# Minibinder design against single-stranded DNA-binding protein

The target was single-stranded DNA-binding protein from Alphaproteobacteria.

Target sequence: MTNIVILNGNLGADPEVRNTGNGNRVANFSLATSRPRYADGSIVRDENGRAEQDTEWHRVVAFNGQAKSAEKCVKGMKVLVIGRNKTQKWTDKEGVTRYTTEVIAEKIEFQAWPKRVNDAGGANDPDDEIPF

Starting binder: GKSVSELYDEVFEAIEDDEELWEELMGGASPEERFEIYDALLVAEDRLLARGELTPEAAVREAKRIARERR

The predicted pose of the binder on its target:
């Protein structure tokens, strides 16, 4: 049986990391992936003709070597994650049953840095905003 | 013969692949509690490593202890 998840998206915040000092590490972060939103078979566009986005948030957990890679990431960085889904059932304090899916990372590849971080010496055109 | 990194991965797999243990350990845990449980496992694994005692079997025993204490 196969359980493979492939995500290419942007970090929502800097990763949270735990490190024991002996190289044993765990990290987590949120990752946003987006697709154009559709209604009635067509892309929905705003007043400026830009496609409205349907954003999906993923919770990624990484261990050891992958946690070391995650630790190097920053908010807005674009990464490729290959991993597997792990869903856990839990009950919140109001008694509501919830299911939370984490992606356990098997590989993290850096794709792109946030433009603002990479443009230390120059001014960006206002139209060059990061799309996520 | 295994590197430390390979050993850590092996012991995590032993815990993750033990379906009953995983439910004892993670069942009912919120996402924040799961991250705390991961941290507790790392700490226990490092203690075992320092004593030369880190094996999949020892890590499973520690995970069972953690599950009991957190319930």
């Amino acid at each position: 049986m196969t359980n493979i998840v492939i995500l290419n998206g942007n970090l929502g915040a800097d990763p949270e990391v735990r490190n024991t000092g002996n190289g044993n590490r765990v990290a987590n972060f949120s990752l946003a992936t987006s697709r154009p939103r559709y209604a009635d078979g067509s892309i929905v566009r705003d007043e400026n003709g830009r496609a409205e986005q349907d954003t999906e948030w993923h919770r990624v957990v990484a261990f050891n070597g992958q946690a070391k890679s995650a630790e190097k990431c920053v908010k807005g960085m674009k990464v490729l994650v290959i991993g597997r889904n792990k869903t856990q059932k839990w009950t919140d304090k109001e008694g509501v049953t919830r299911y939370t899916t984490e992606v356990i990372a098997e590989k993290i590849e850096f794709q792109a840095w946030p433009k603002r971080v990479n443009d230390a010496g120059g001014a960006n055109d206002p139209d060059d905003e990061i799309p996520f | 013969g295994k590197s430390v990194s390979e050993l850590y991965d092996e012991v995590f797999e032993a815990i993750e692949d033990d379906e009953e243990l995983w439910e004892e350990l993670m069942g009912g845990a919120s996402p924040e509690e799961r991250f705390e449980i991961y941290d507790a496992l790392l700490v226990a694994e490092d203690r075992l490593l320092a004593r030369g005692e880190l094996t999949p079997e020892a890590a499973v025993r520690e995970a069972k202890r953690i599950a009991r204490e957190r319930r």

All structures and outcomes here are computed predictions, and none was tested in an experiment.

## Round 1: D9P, G28Y, E45K

For this binder, D9P, G28Y and E45K together were predicted to hinder binding. Binder D9 and E45 had hydrogen-bonded to target N64 and N24, respectively, while loop residue G28 had made a backbone-to-backbone hydrogen bond with target K89. The variant could not be placed reliably on the target. Proline may have distorted helix 1, or tyrosine may have restricted the loop. The starting design remained the current lead.

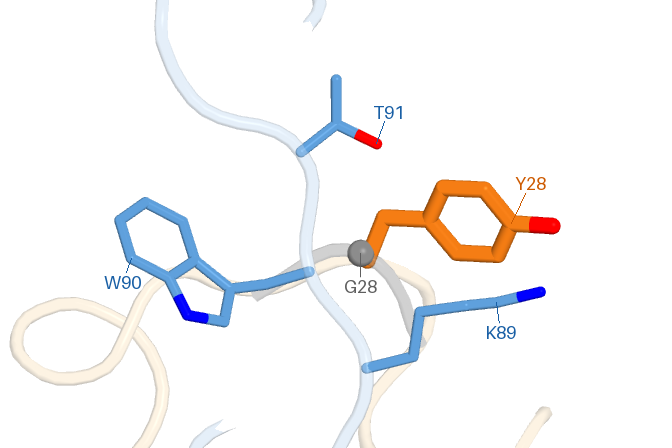
G28Y near target K89, W90 and T91, with the old side chain in gray, the new one in orange and target residues in blue. Throughout, dashed lines are the polar contacts of just the one model drawn; the text goes by what most predictions agree on, which may be fewer bonds.

## Round 2: Y8F, F35E, D39S

When Y8F, F35E and D39S were introduced, predicted binding declined sharply, and the edits were dropped. Binder Y8 had rested against target N24 and N64. On helix 3, F35 had covered target E16, R18, V26, A27 and N28, and D39 had formed a salt bridge with that arginine. No dependable complex emerged, possibly because a carboxylate suited the ring's site poorly and serine could not pair charges.

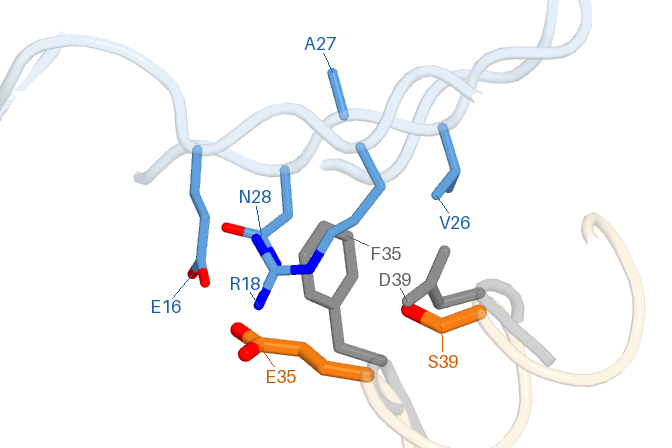
F35E and D39S overlaid on the earlier pose, near target E16, R18 and V26.

## Round 3: E16Q, R34Q, F35T

Following E16Q, R34Q and F35T, the binder was expected to bind far less tightly, so the current lead stood. The glutamines removed the charges behind salt bridges from binder E16 to target R84 and K86, and from binder R34 to target E102. Threonine also offered much less packing surface than F35. Any of these losses could have mattered, as the variant's placement was uncertain.

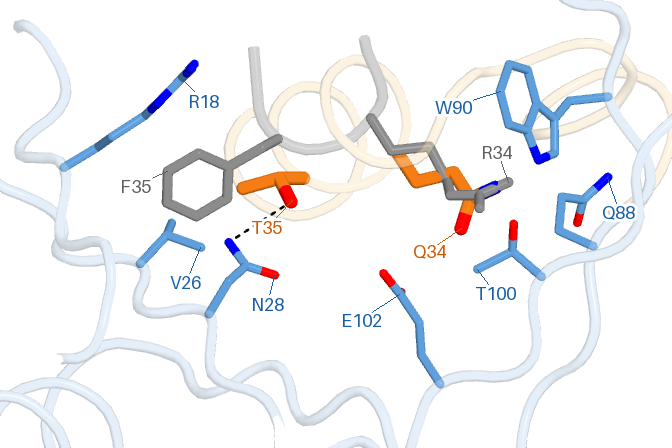
F35T and R34Q with target R18, V26, Q88 and E102.

## Round 4: E16W, W22D, M26S

The variant carrying E16W, W22D and M26S was predicted to bind less strongly than the current lead and was set aside. W16 traded salt bridges for packing against target F63, K86 and I104, plus a backbone hydrogen bond to the lysine. D22 paired with target K86, where tryptophan had packed, and hydrogen-bonded to target Q88. Binder position 26 shifted from target Q88 to K89 and T91.

Binder E13 and E32 gained salt bridges, but R34 lost its own, and D9 and G28 lost their hydrogen bonds. Those losses, with the removal of two hydrophobic side chains from helix 2, may have outweighed the gains.

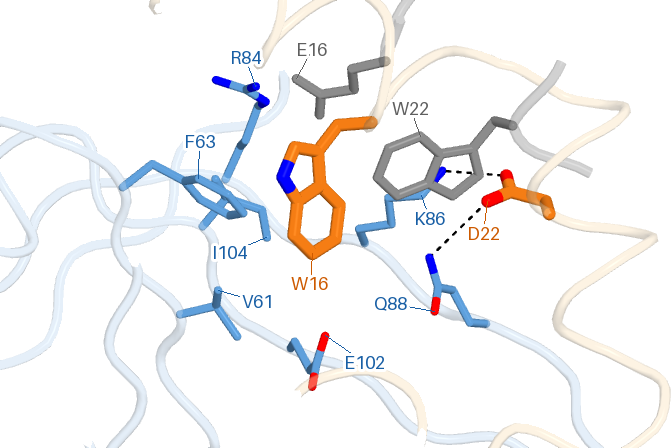
E16W and W22D with target F63, K86, Q88 and I104.

## Round 5: Y8F, E16F, R34H

For this binder, Y8F, E16F and R34H were predicted to help binding, and the variant became the current lead. F16 replaced salt bridges with packing against target R84, K86 and I104, adding a backbone hydrogen bond to the lysine. Meanwhile, binder D17 took up a salt bridge with target R84. Arginine and lysine have long hydrocarbon stems, so a ring with an acid beside it plausibly suited this patch.

H34 kept arginine's packing against target Q88 and met target E102 through a hydrogen bond instead of a salt bridge. Where Y8 had touched target N24 and N64, F8 lay against target N22, G23 and N24, with a backbone hydrogen bond to N64. Binder D9 lost its bond to that residue. No single edit could be credited.

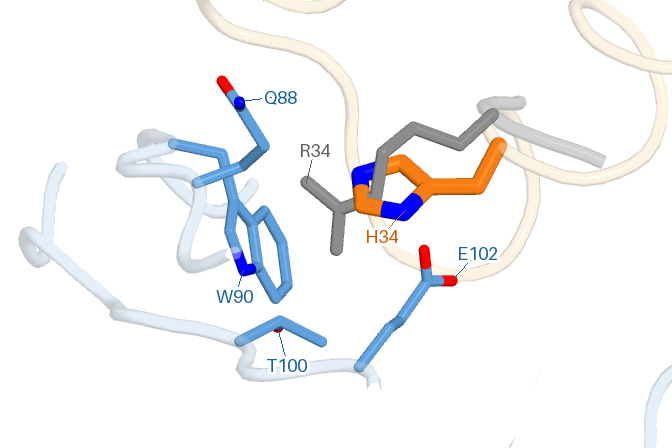
R34H with target Q88, W90, T100 and E102.

## Round 6: D9E, E19D, L48A

When D9E, E19D and L48A entered the current lead, modelled binding improved, and all three were kept. D9 had only grazed target N64, whereas the longer E9 packed against it and hydrogen-bonded to the backbone of target G65. D19 turned a marginal contact with target K86 into a salt bridge. Binder position 48 had no lasting target contact either way, so the adjusted reach of the two acids seemed the likelier explanation.

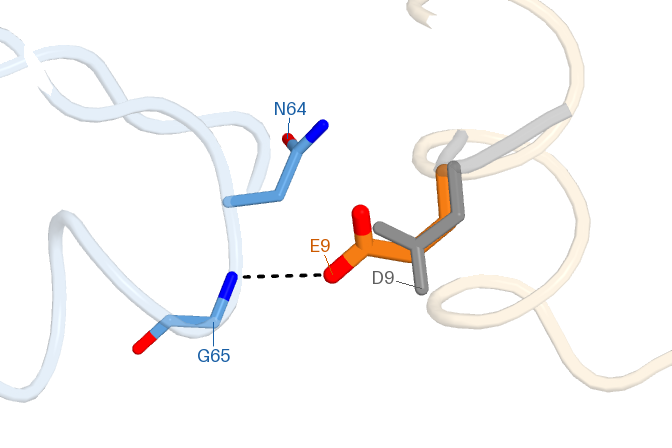
D9E beside target N64 and G65.

## Round 7: F8Y, F16E, D19E

Following the reversions F8Y, F16E and D19E, the binder was expected to hold the target far less tightly, and none was retained. Y8 kept only its contact with target N24, and E19 lost the salt bridge to target K86. Binder E16 regained salt bridges to target R84 and K86 but gave up packing on R84 and I104, while binder D17 lost its own salt bridge. Charge pairing at position 16 apparently could not offset the combined losses.

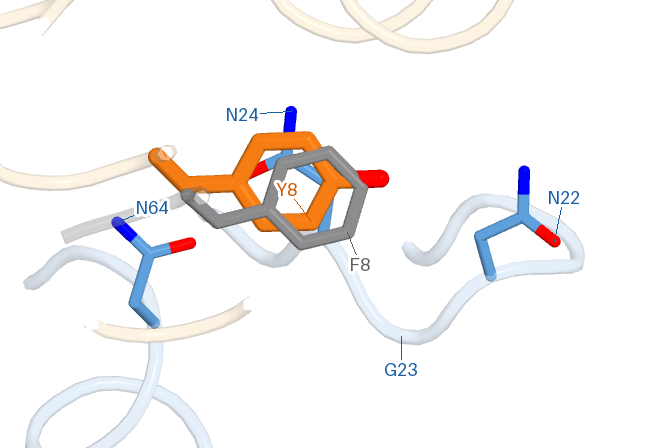
F8Y with target N22, G23, N24 and N64.

## Round 8: H34R, F35L

The H34R and F35L variant was computed to bind much less strongly than the current lead and was discarded. H34 had contacted target Q88 and E102, and F35 had spanned two target strands, at E16 to R18 and V26 to N28. No reliable bound arrangement was found. Leucine preserved hydrophobicity, hinting that the site preferred a broad, flat ring, although the arginine could also have been responsible.

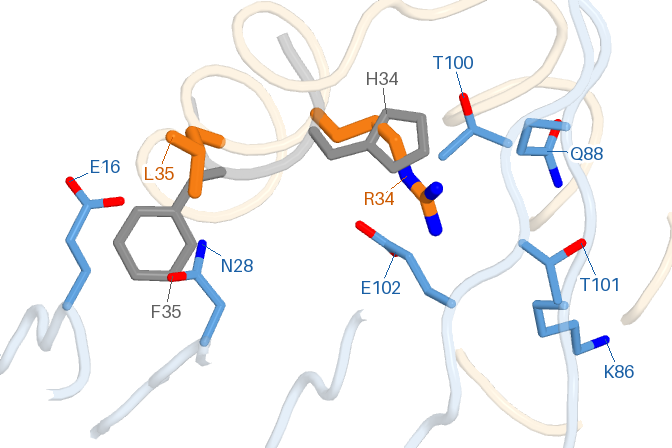
F35L and H34R superimposed on the earlier pose, with target E16, N28, Q88 and E102.

## Round 9: F8Y, W22Q, D39W

For this binder, F8Y, W22Q and D39W were predicted to hinder binding severely, leaving the current lead unchanged. F8 had sat against target N22 to N24, W22 against target K86, and D39 against target R18. With the variant's position unresolved, contacts could not explain the result. Lost bulk at binder position 22 and crowding at 39 were both possible.

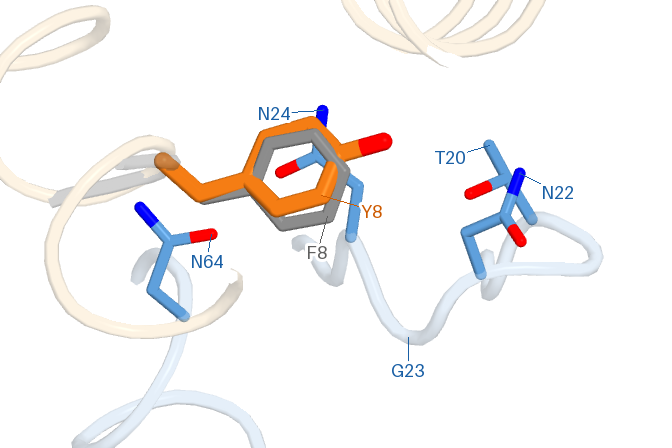
F8Y laid over the earlier pose, near target N22, G23, N24 and N64.

## Round 10: M26E, L42A

When M26E and L42A were introduced, predicted binding fell steeply, and neither was kept. M26 had leaned on target Q88, while L42 had reached target T20, N24, R25, V26 and F63. The variant could not be confidently positioned. Alanine was probably too short to fill the leucine's place, though the new charge at binder position 26 may have contributed.

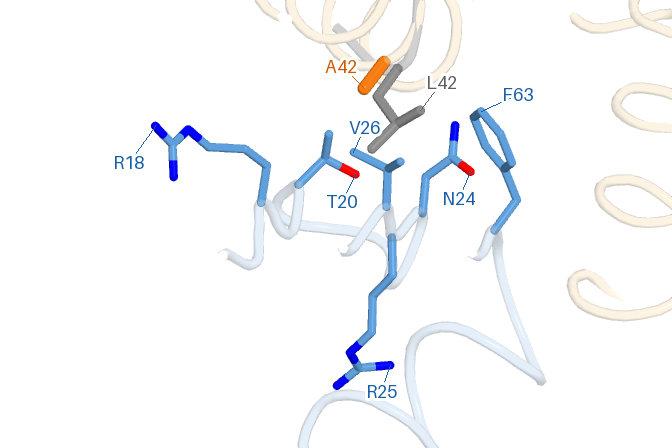
L42A overlaid on the earlier pose, with target T20, N24, V26 and F63.

## Round 11: F8T, M26N, F35R

Following F8T, M26N and F35R, the binder was expected to bind far more weakly, and the current lead stayed in place. Three hydrophobic side chains, previously packed around target N24, Q88 and V26, became polar or charged. No trustworthy complex resulted. Reduced packing was a likely cause, perhaps compounded by repulsion between binder R35 and target R18.

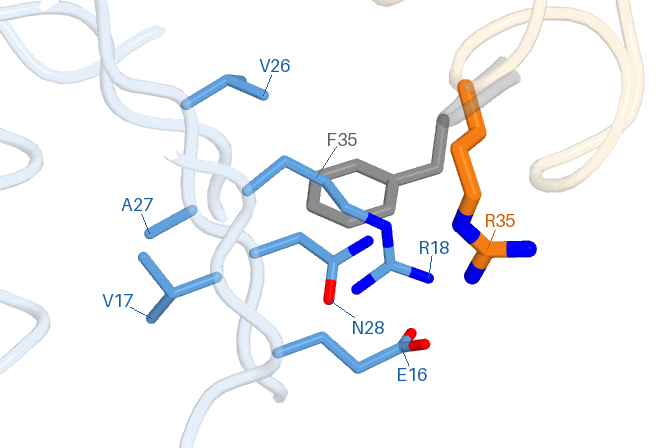
F35R superimposed on the earlier pose, near target E16, R18, V26 and N28.

## Round 12: E23Q, E45F

The E23Q and E45F variant was predicted to bind more strongly than the current lead and replaced it. Q23 hydrogen-bonded to target Q88, which the glutamate had scarcely reached. F45 gave up a hydrogen bond to target N24 and merely brushed it.

Helix 1 contacts also changed: F8 left target N22, G23 and N64 for F63, E13 gained a salt bridge to target R84, and F16 made a backbone hydrogen bond to target K86. The benefit may have come from the new glutamine bond or from these indirect changes.

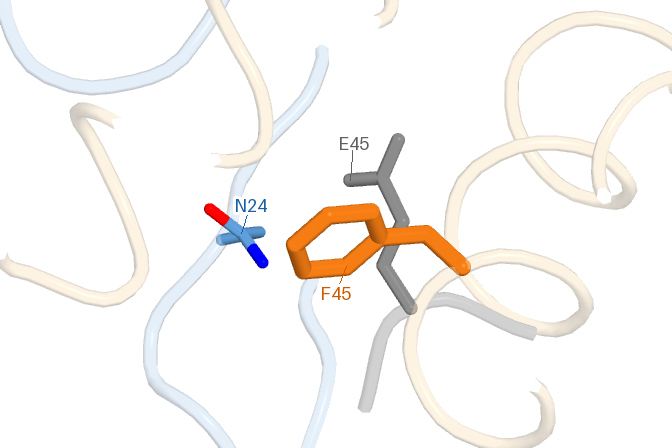
E45F beside target N24.

## Round 13: S5E, F16M, H34R

For this binder, S5E, F16M and H34R were predicted to hinder binding greatly and were rejected. E5 lost serine's hydrogen bond to target N64. M16 retained the backbone bond to target K86 but not the ring's packing on target R84, K86 and I104. R34 still lay against target Q88 and E102, without histidine's hydrogen bond. The flexible replacements may have fitted these sites less precisely.

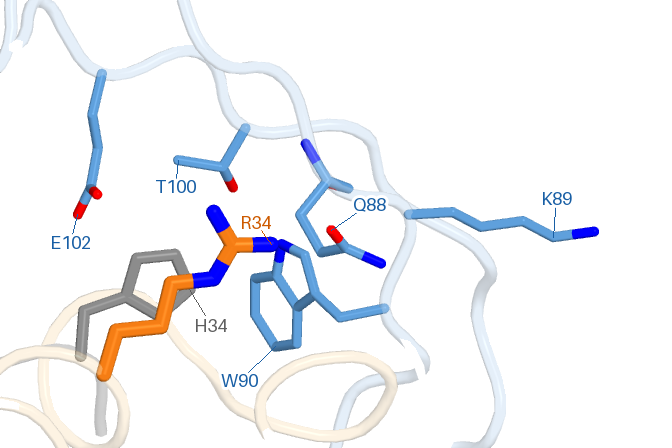
H34R with target Q88, W90 and E102.

## Round 14: F8R, Y38F, D39G

When F8R, Y38F and D39G were introduced, computed binding declined sharply, so they went no further. F38 still packed against target V61 and F63, adding V26, but lacked the hydroxyl that had bonded to target E102. R8 moved from target F63 to N22, G23, N24 and N64, and G39 hardly reached target R18. The lost hydrogen bond may have been costly, and glycine may also have destabilized helix 3.

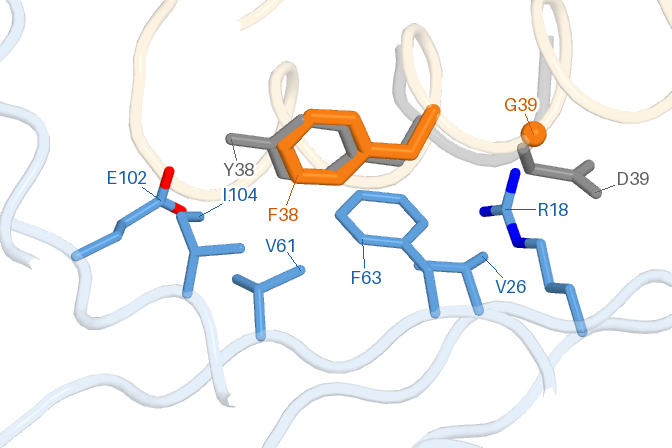
Y38F and D39G with target R18, V61, F63 and E102.

## Round 15: D19K, Y38F, F45T

Following D19K, Y38F and F45T, the binder was expected to bind much less tightly, and the edits were dropped. D19 and F45 had only skimmed target K86 and N24, and their replacements made no persistent contact. F38 kept its packing but again lost the bond to target E102, which pointed to the tyrosine hydroxyl without isolating it. Binder W22 and D46 also lost hydrogen bonds to target Q88 and N22, respectively.

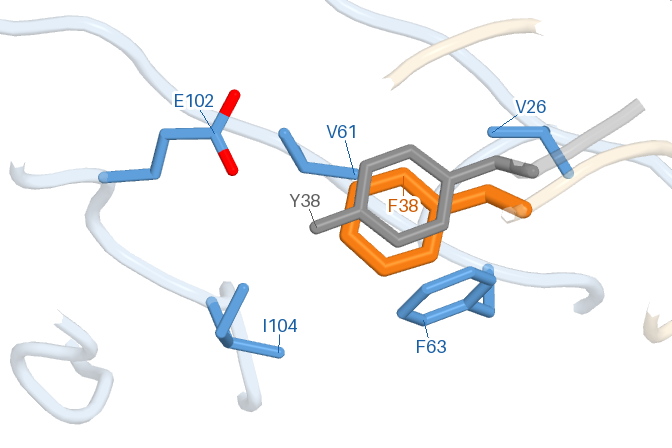
Y38F with target V26, V61, F63 and E102.

## Round 16: F8Y, D39S, L42Q

The variant with F8Y, D39S and L42Q was modelled as binding far less strongly than the current lead, which was retained. Q42 stayed against target T20 and hydrogen-bonded to target N64, but lost leucine's packing on target N24, R25 and V26. Y8 exchanged packing on target F63 for a hydrogen bond to N24, and S39 made only glancing contact around target R18. New polar contacts seemingly did not repay the lost packing.

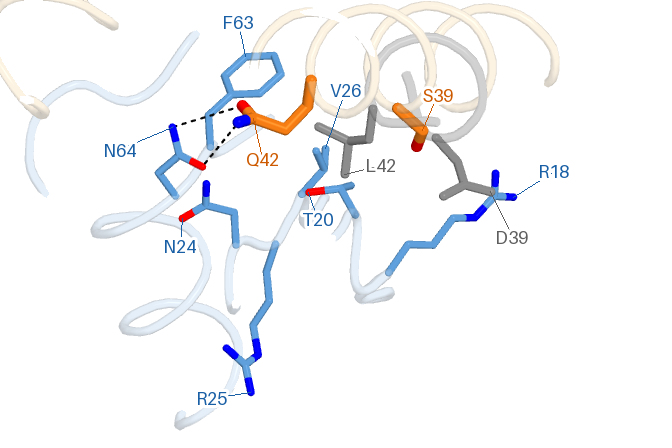
L42Q and D39S with target R18, T20, V26 and N64.

## Round 17: F16H, M26L, F45N

For this binder, F16H, M26L and F45N were predicted to hinder binding severely and were not adopted. H16 preserved contacts with target R84 and K86 but lost I104. L26 kept the packing on target Q88 and added a backbone hydrogen bond, N45 remained marginal at target N24, and binder D19 regained its salt bridge to target K86. Losing hydrophobic contact with the isoleucine may have mattered, but the contacts did not fully explain so large a drop.

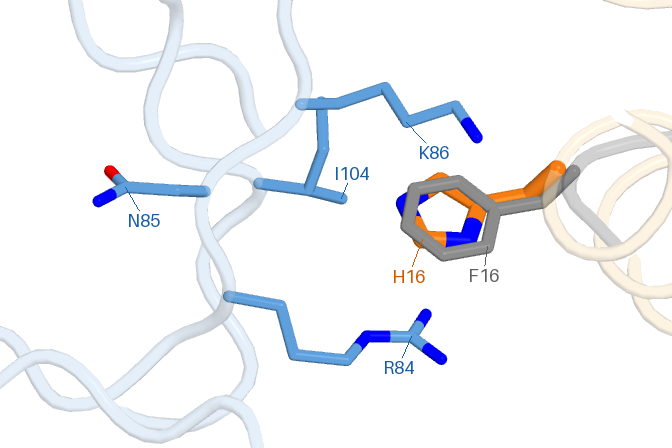
F16H with target R84, N85, K86 and I104.

## Final design and what the predictions favored

The best design came from round 12 and was predicted to bind far better than the start. It carried Y8F, D9E, E16F, E19D, E23Q, R34H, E45F and L48A.

Final binder: GKSVSELFEEVFEAIFDDDELWQELMGGASPEEHFEIYDALLVAFDRALARGELTPEAAVREAKRIARERR

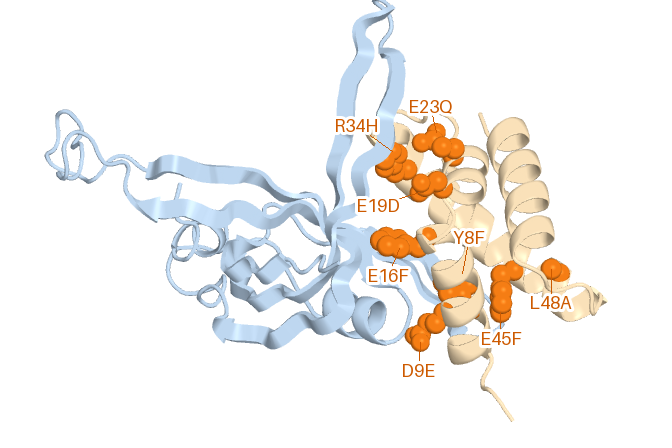
The final complex, with the target in pale blue, the binder in pale orange and side chains that differ from the start as orange spheres.

Because edits always came in groups, preferences at single positions remained inferences. The predictions favored hydrophobic, largely aromatic packing across the target's strands. On binder helix 3, this meant F35 over target E16 to R18 and V26 to N28, Y38 against target V61 and F63, and L42 beside target T20 and V26. Binder H34 and Y38 both supplied hydrogen bonds to target E102. On helix 1, F8 and the unedited F12 met target F63, while F16 covered target R84, K86 and I104. On helix 2, W22 and M26 lay against target K86 and Q88.

Around this core, the favored design used neutral hydrogen-bonding side chains, with S5 at target N64 and Q23 at target Q88. Its acids faced basic or polar partners: E13 at target R84, E36 and D39 at target R18, and D46 at target T20 and N22.

The predictions disfavored every combination that replaced binder F35, removed the Y38 hydroxyl, made L42 small or polar, or changed W22, M26 or D39. The same held for giving up F8, F16 or H34 once they were present. Overall, they argued against sacrificing core packing for extra salt bridges or hydrogen bonds.